# Designing a minibinder for Sm D2

The target is the metazoan small nuclear ribonucleoprotein Sm D2.

Target sequence: MSLLNKPKSEMTPEELQKREEEEFNTGPLSVLTQSVKNNTQVLINCRNNKKLLGRVKAFDRHCNMVLENVKEMWTEVPKSGKGKKKSKPVNKDRYISKMFLCGDSVIVVLRNPLIAGK

Starting binder sequence: GPDDPDAAAIAQSLEEMLRLMADVADSPEEFEALYRAMVRLMAERGNLSPEVRQRLDELFRRLLREVRERQQ

The two are predicted to dock like this:
Amino acid sequence: MSLLNKPKSEMTPEELQKREEEEFNTGPLSVLTQSVKNNTQVLINCRNNKKLLGRVKAFDRHCNMVLENVKEMWTEVPKSGKGKKKSKPVNKDRYISKMFLCGDSVIVVLRNPLIAGK
Amino acid sequence: GPDDPDAAAIAQSLEEMLRLMADVADSPEEFEALYRAMVRLMAERGNLSPEVRQRLDELFRRLLREVRERQQ
């Protein structure tokens, strides 16, 4: 029986703890839980048009997180308004050993680093 | 206002995150860098009242002491 379908106001302290465990293990947060437990990478699409590939060291229910061994990736269009004909996007990246990510910057979290190879 | 349940939940979550940072940081310097980044980002989003900031700073100083002692 899923406690996610029961109002929190009807829960005992034991049920509230169990609901938190269910939320973290079966809901959209489960990808983060697995990354912490298995030391595996996740791919995070952020609202600032950046993607982060890294391991989750800690997180909360709001998707605030500490990431480790992060590859931050984005594209830039080299333009200054001069009307260049072949304004082809350029892929950029940088590495960050450990960082804090605010949860409201997160669009989606995907397990499996092979998604970049689709 | 100050009794906004979303604002209170955010503040509680930041304190929990700070404790997690202390647990996962490899050094006092790294812990401080993580804290500074969190505070900066939350302030930019308007999620960090002066009262909450003061509470976080007090908790940070306490946890920083514990991180330093564990390194010994």

All structures and binding changes here are computed, and none has been checked by measurement.

## L34H

In the binder's second helix, L34 rests against the target's V66, K98 and M99. What does histidine do in its place?

The variant underperforms the starting design in silico by a wide margin, and no reliable bound structure emerges. A likely reason is that a flat, polar ring is a poor match for the largely nonpolar surface that leucine covers. The starting design remains the parent, the design on which the next step builds.

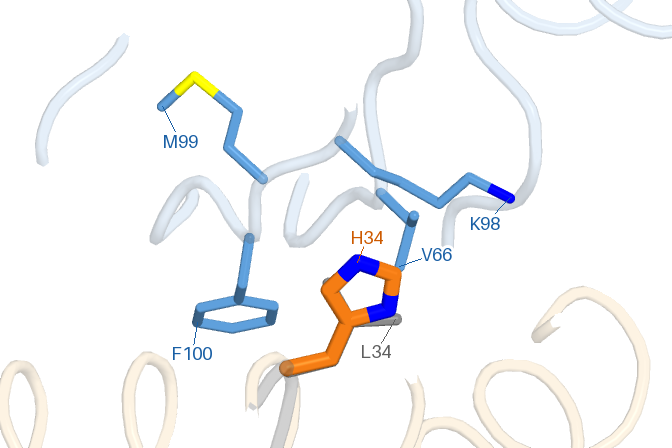
L34H, laid onto the parent's pose, near target V66, K98, M99 and F100, with the old side chain gray, the new one orange and target residues blue. These views use one predicted model apiece and draw its polar contacts as dashes; the text follows the consensus of the predictions, so the two can differ.

## S13K

S13, in the binder's first helix, makes a hydrogen bond to the target's D60. How does a lysine fare beside this acid?

Predicted affinity decreases sharply, so the parent stays. The variant's placement on the target is uncertain. Although lysine could pair with aspartate in principle, its long chain may not fit where a compact hydroxyl makes the bond.

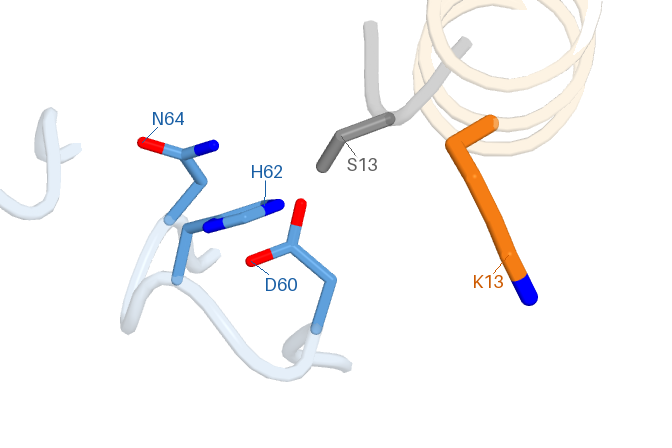
S13K with target D60, H62 and N64.

## M21S

The binder's M21 reaches from the first helix to the target's V66 and F100. What happens when it is shortened to serine?

M21S is expected to be a weaker binder and is set aside. It yields no dependable pose, but a small polar side chain would probably leave these hydrophobic strand residues partly uncovered.

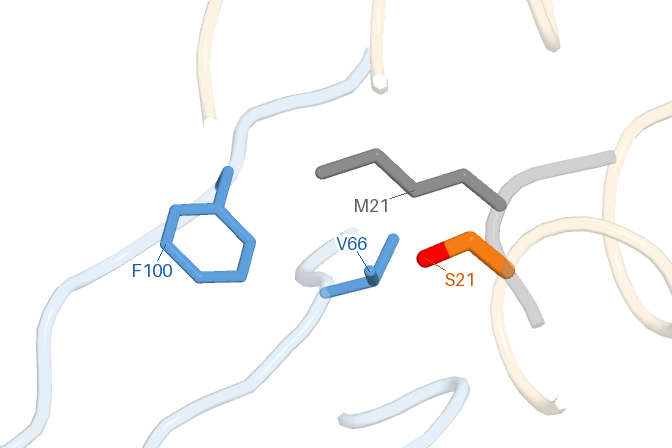
M21S with target V66 and F100.

## D26Y

D26, in the loop after the binder's first helix, forms a salt bridge with the target's K98 and also lies near the like charge of target E68. What comes of trading it for tyrosine?

The variant scores below the parent in the prediction and is dropped. Its binding mode is unresolved. A neutral ring removes both the attraction and the repulsion, and the result suggests that the attraction to K98 matters more, though the added bulk could also contribute.

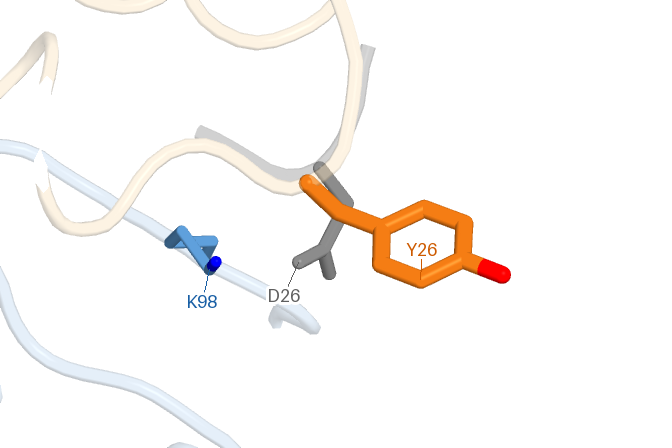
D26Y with target K98.

## L34V

Valine is hydrophobic, like the binder's L34, but smaller. How does it serve against the target's V66, K98 and M99?

It scores far below the parent in silico, with no trustworthy complex, and leucine stays. Nonpolar character alone is evidently insufficient. Valine has a shorter reach, and its branching next to the backbone is less suited to a helix.

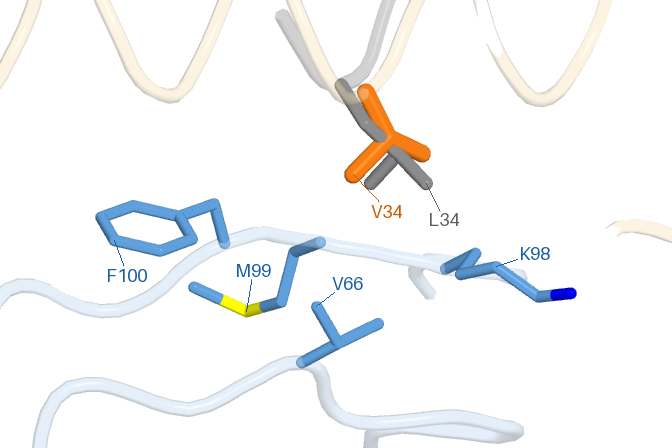
L34V with target V66, K98, M99 and F100.

## E30T

E30, in the binder's second helix, lies along the target's K98 and forms a salt bridge with it. What is the effect of threonine here?

Predicted affinity decreases steeply, and the substitution is discarded. No bound arrangement is well supported. Threonine is short and neutral, so it presumably gives up both the charge pairing and much of the packing along the lysine.

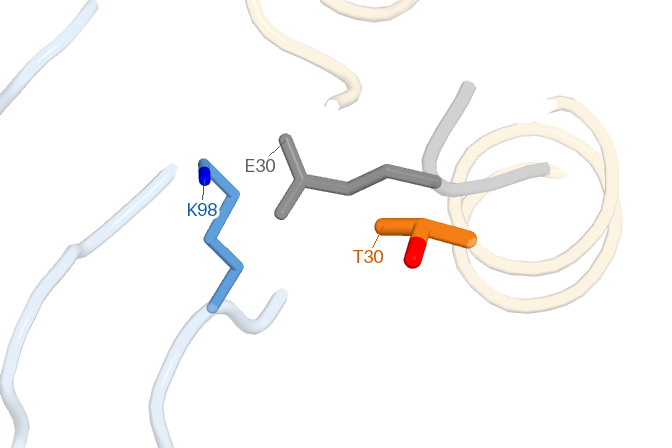
E30T with target K98.

## L34F

What if the binder's L34, which meets the target's V66, K98 and M99, becomes the larger phenylalanine?

L34F is expected to be a much weaker binder, and the parent is unchanged. The modelled complex is again unreliable. With both a smaller and a larger hydrophobic residue faring badly, the site seems to select for leucine's particular shape.

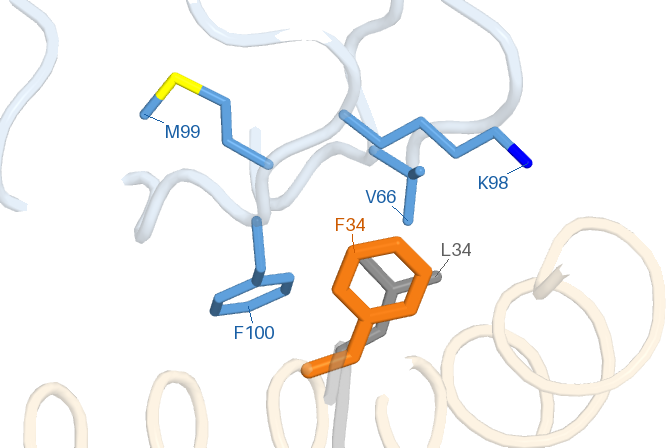
L34F with target V66, K98, M99 and F100.

## E30K

Lysine offers a long side chain of the opposite charge at binder position 30, where glutamate packs and pairs with the target's K98. How does it compare?

It underperforms heavily in silico and is not kept. There is no convincing pose to inspect, but the substitution would set one positive charge against another. Neutral threonine fares very poorly too, so the missing acid is the simplest shared explanation.

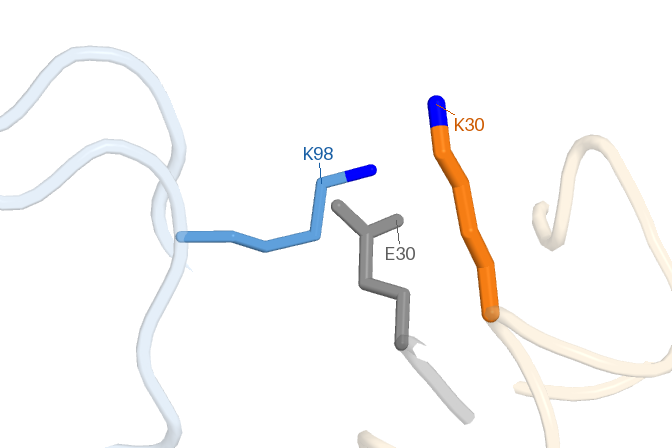
E30K with target K98.

## N47K

The binder's N47 sits in the loop after the second helix and has no persistent contact with the target. What does lysine change?

Predicted affinity increases, and N47K becomes the parent. K47 forms a salt bridge with the target's D104, which binder R45 already engages in the starting design. The gain plausibly comes from adding a complementary charge at the edge of the interface without sacrificing an existing contact.

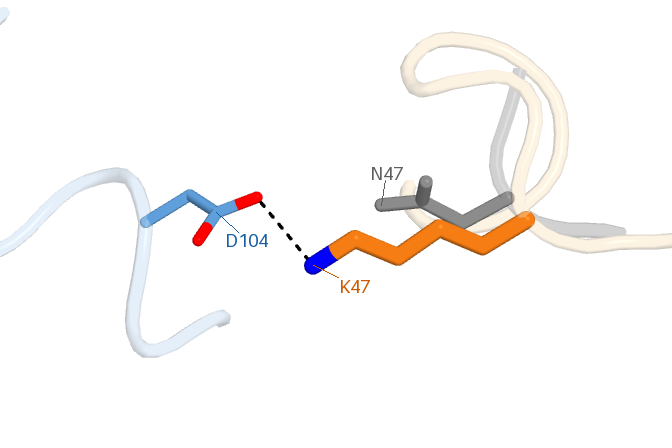
N47K with target D104.

## L20E

L20, in the binder's first helix, touches the target's A58. How does glutamate behave at this position?

Predicted affinity is essentially unchanged, so the parent keeps its leucine. E20 packs against both A58 and K57 of the target. Elsewhere, binder M17 gains contact with A58, while binder L34 loses the contact it has with target F100 in the parent. These shifts may offset one another, and the position appears open enough to accept a charge.

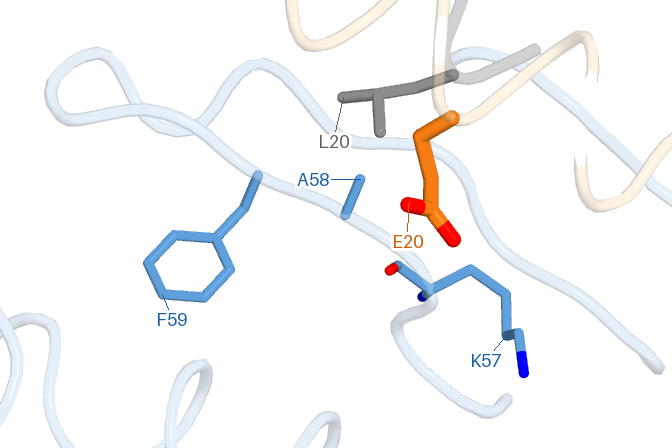
L20E with target K57, A58 and F59.

## R45N

Near the end of the binder's second helix, R45 packs against the target's C102 and D104, forms a salt bridge with D104 and makes a hydrogen bond to S105. What follows from placing asparagine here?

The variant scores below the parent computationally, and arginine is retained. N45 still touches D104 and hydrogen-bonds to it, but the salt bridge and the contacts with C102 and S105 are gone. A short, neutral amide apparently does only part of arginine's job.

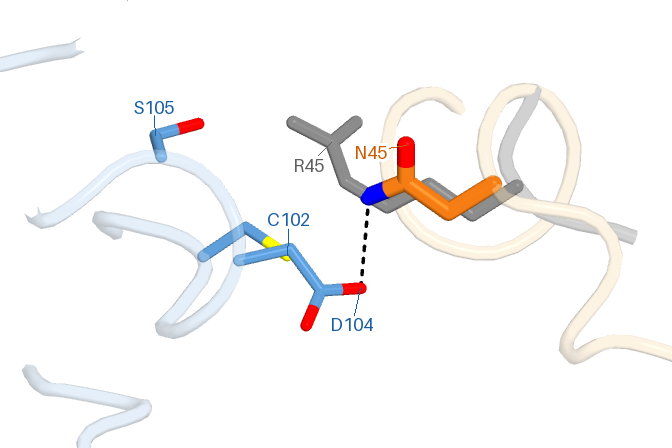
R45N with target C102, D104 and S105.

## R45M

Methionine is a long, uncharged alternative to the binder's R45. How does it do among the target's C102, D104 and S105?

A far weaker binder is expected, and the parent stands. The variant has no clearly defined pose. Methionine can neither pair with D104 nor donate a hydrogen bond. Since asparagine loses less ground, polar bonding seems to count for more here than length alone.

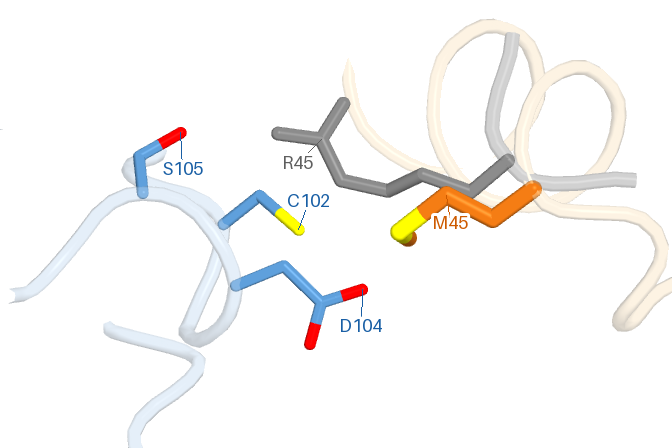
R45M with target C102, D104 and S105.

## E66R

The binder's E66, in the third helix, makes no lasting contact with the target. What does reversing its charge with arginine do?

E66R outperforms the parent in silico and is carried forward alongside N47K. R66 makes no lasting target contact either, so the contacts do not explain the gain. An effect on the binder's own fold or overall charge is possible but speculative.

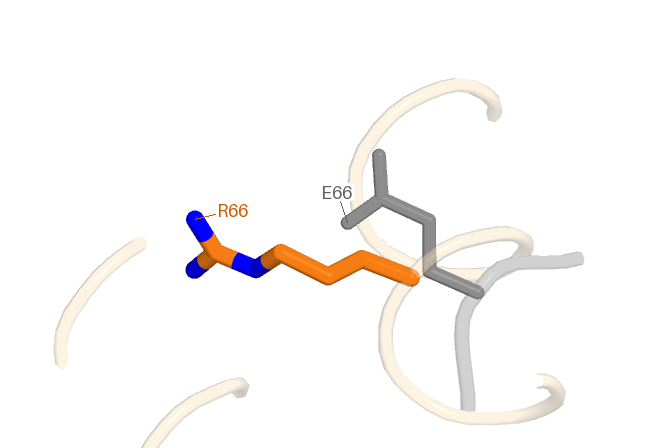
E66R, with no target residue close enough to be drawn.

## Q12R

Q12 lies in the binder's first helix and has no regular partner on the target. How does arginine fare there?

Predicted affinity decreases greatly, and glutamine stays. R12 has no regular partner either, leaving the loss unexplained by contacts. Set beside E66R, this step shows that adding positive charge is no general recipe, and that positions outside the interface can still sway a prediction.

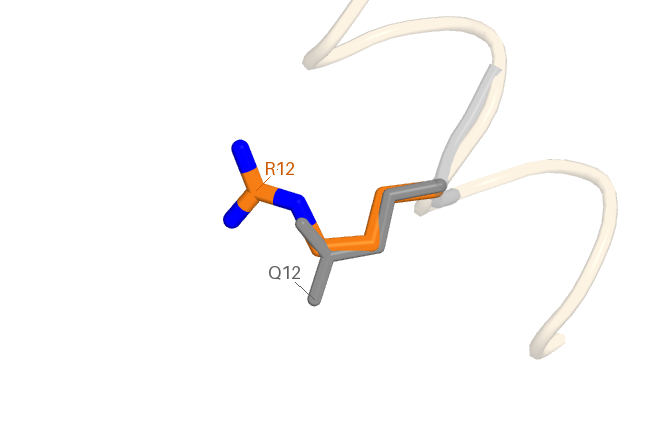
Q12R, with the old binder laid onto the new pose and no target residue near enough to draw.

## M42F

In the parent, M42 of the binder's second helix leans on the target's F100. What happens with phenylalanine?

The variant is expected to be a stronger binder and becomes the parent, keeping N47K and E66R. F42 packs against F100 and also target C102, a contact that methionine makes in the starting design but lacks in the parent. The broad, rigid ring probably covers this nonpolar patch more consistently than a flexible chain does.

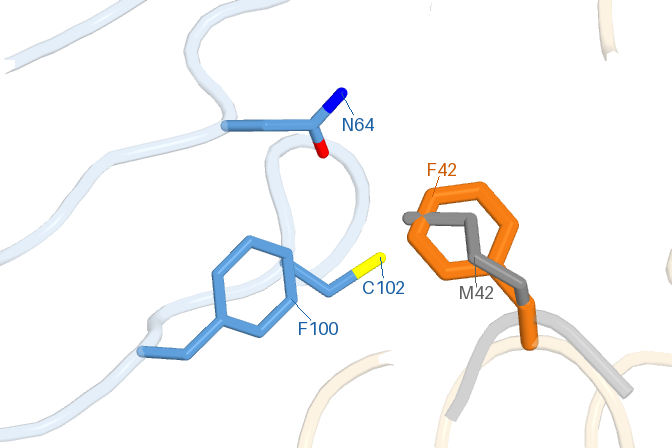
M42F with target N64, F100 and C102.

## A9D

A9, early in the binder's first helix, has no stable contact with the target. What does aspartate bring?

The variant scores about level with the parent in silico and is not adopted. D9 does form a hydrogen bond with H62 in a target loop. Such a peripheral bond may barely repay the cost of taking both groups away from water, and aspartate is less favorable in a helix than alanine.

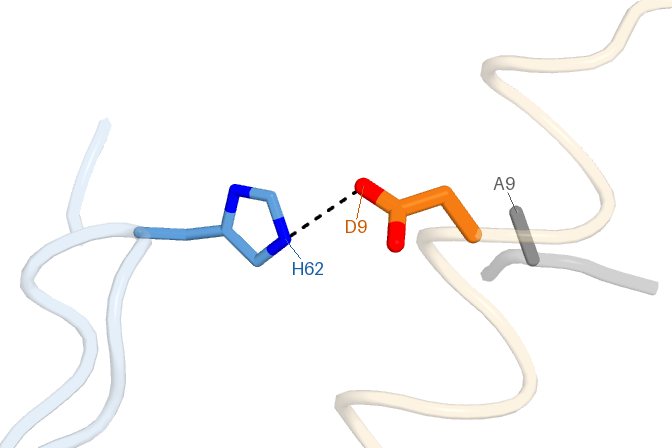
A9D with target H62.

## L34D

In the parent, the binder's L34 contacts the target's V66, K98, M99 and F100. What is the result of putting aspartate next to that lysine?

L34D underperforms badly in silico, so leucine remains. No credible pose is found. Any attraction to K98 is probably outweighed by lost packing and the cost of burying a charge. Like histidine, valine and phenylalanine, aspartate seems unable to reproduce leucine's fit.

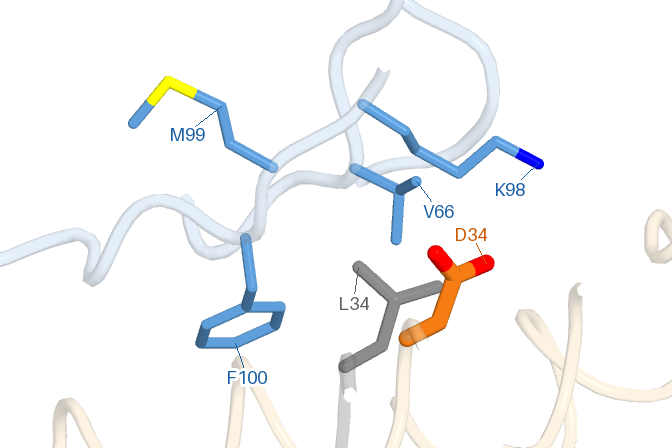
L34D with target V66, K98, M99 and F100.

## S13H

The binder's S13 only grazes the target's D60, H62 and N64 in the parent. How does histidine compare?

Predicted affinity decreases, and serine is kept. H13 makes hydrogen bonds to D60 and N64 and packs against H62, so the added contacts do not account for the result. Lysine also does poorly here, which suggests that a larger side chain carries a cost, perhaps by nudging the helix out of its preferred position.

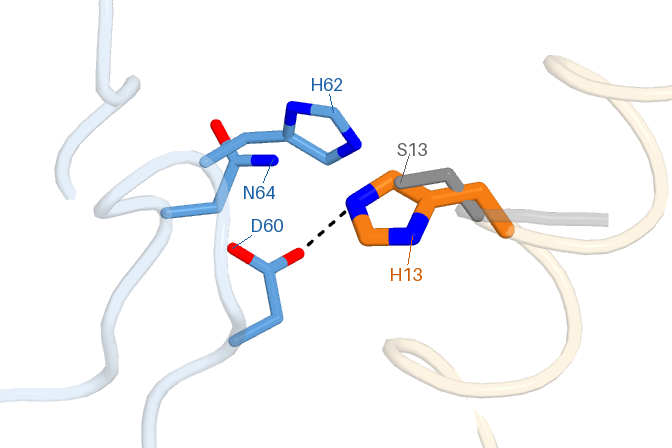
S13H with target D60, H62 and N64.

## The resulting design

The best design overall is N47K+E66R+M42F. It is expected to be a much stronger binder than the starting design, and its interface is predicted with confidence.

Final binder sequence: GPDDPDAAAIAQSLEEMLRLMADVADSPEEFEALYRAMVRLFAERGKLSPEVRQRLDELFRRLLRRVRERQQ

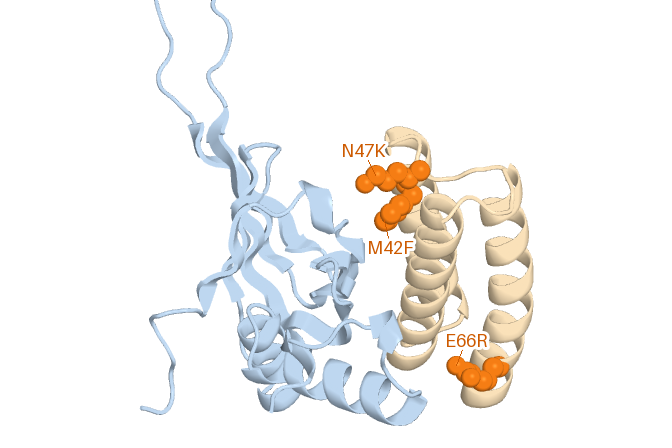
The whole final complex, with the target pale blue, the binder pale orange and the side chains that differ from the start as orange spheres.

## What Sm D2 wants from a binder

The predictions favor a hydrophobic center built around the target's F100, which binder M17, M21, L34, M38, L41 and F42 all contact in the final model. Binder M17 also meets target N64 and M65, while binder V24 packs on target K57 and V66 and makes a backbone hydrogen bond to K98. Position 34 favors leucine over every alternative tried, position 21 favors methionine over serine, and position 42 benefits from an aromatic ring. M17, V24, M38 and L41 are never varied, so their importance is inferred from contacts alone.

On either side of this center, the predictions favor complementary charges. Acids at binder positions 26 and 30 pair with the target's K98, and arginine at 45 engages its C102, D104 and S105. Lysine at 47 helps, although its salt bridge to D104 is not among the final model's contacts. Arginine at binder position 66 is favored for reasons the contacts do not reveal.

The changes to avoid, by these predictions, are reshaping L34, putting a small polar residue at 21, removing the charges at 26, 30 or 45, enlarging S13 and placing arginine at 12. Acids at positions 9 and 20 are tolerated but bring no predicted gain, even though each adds a contact.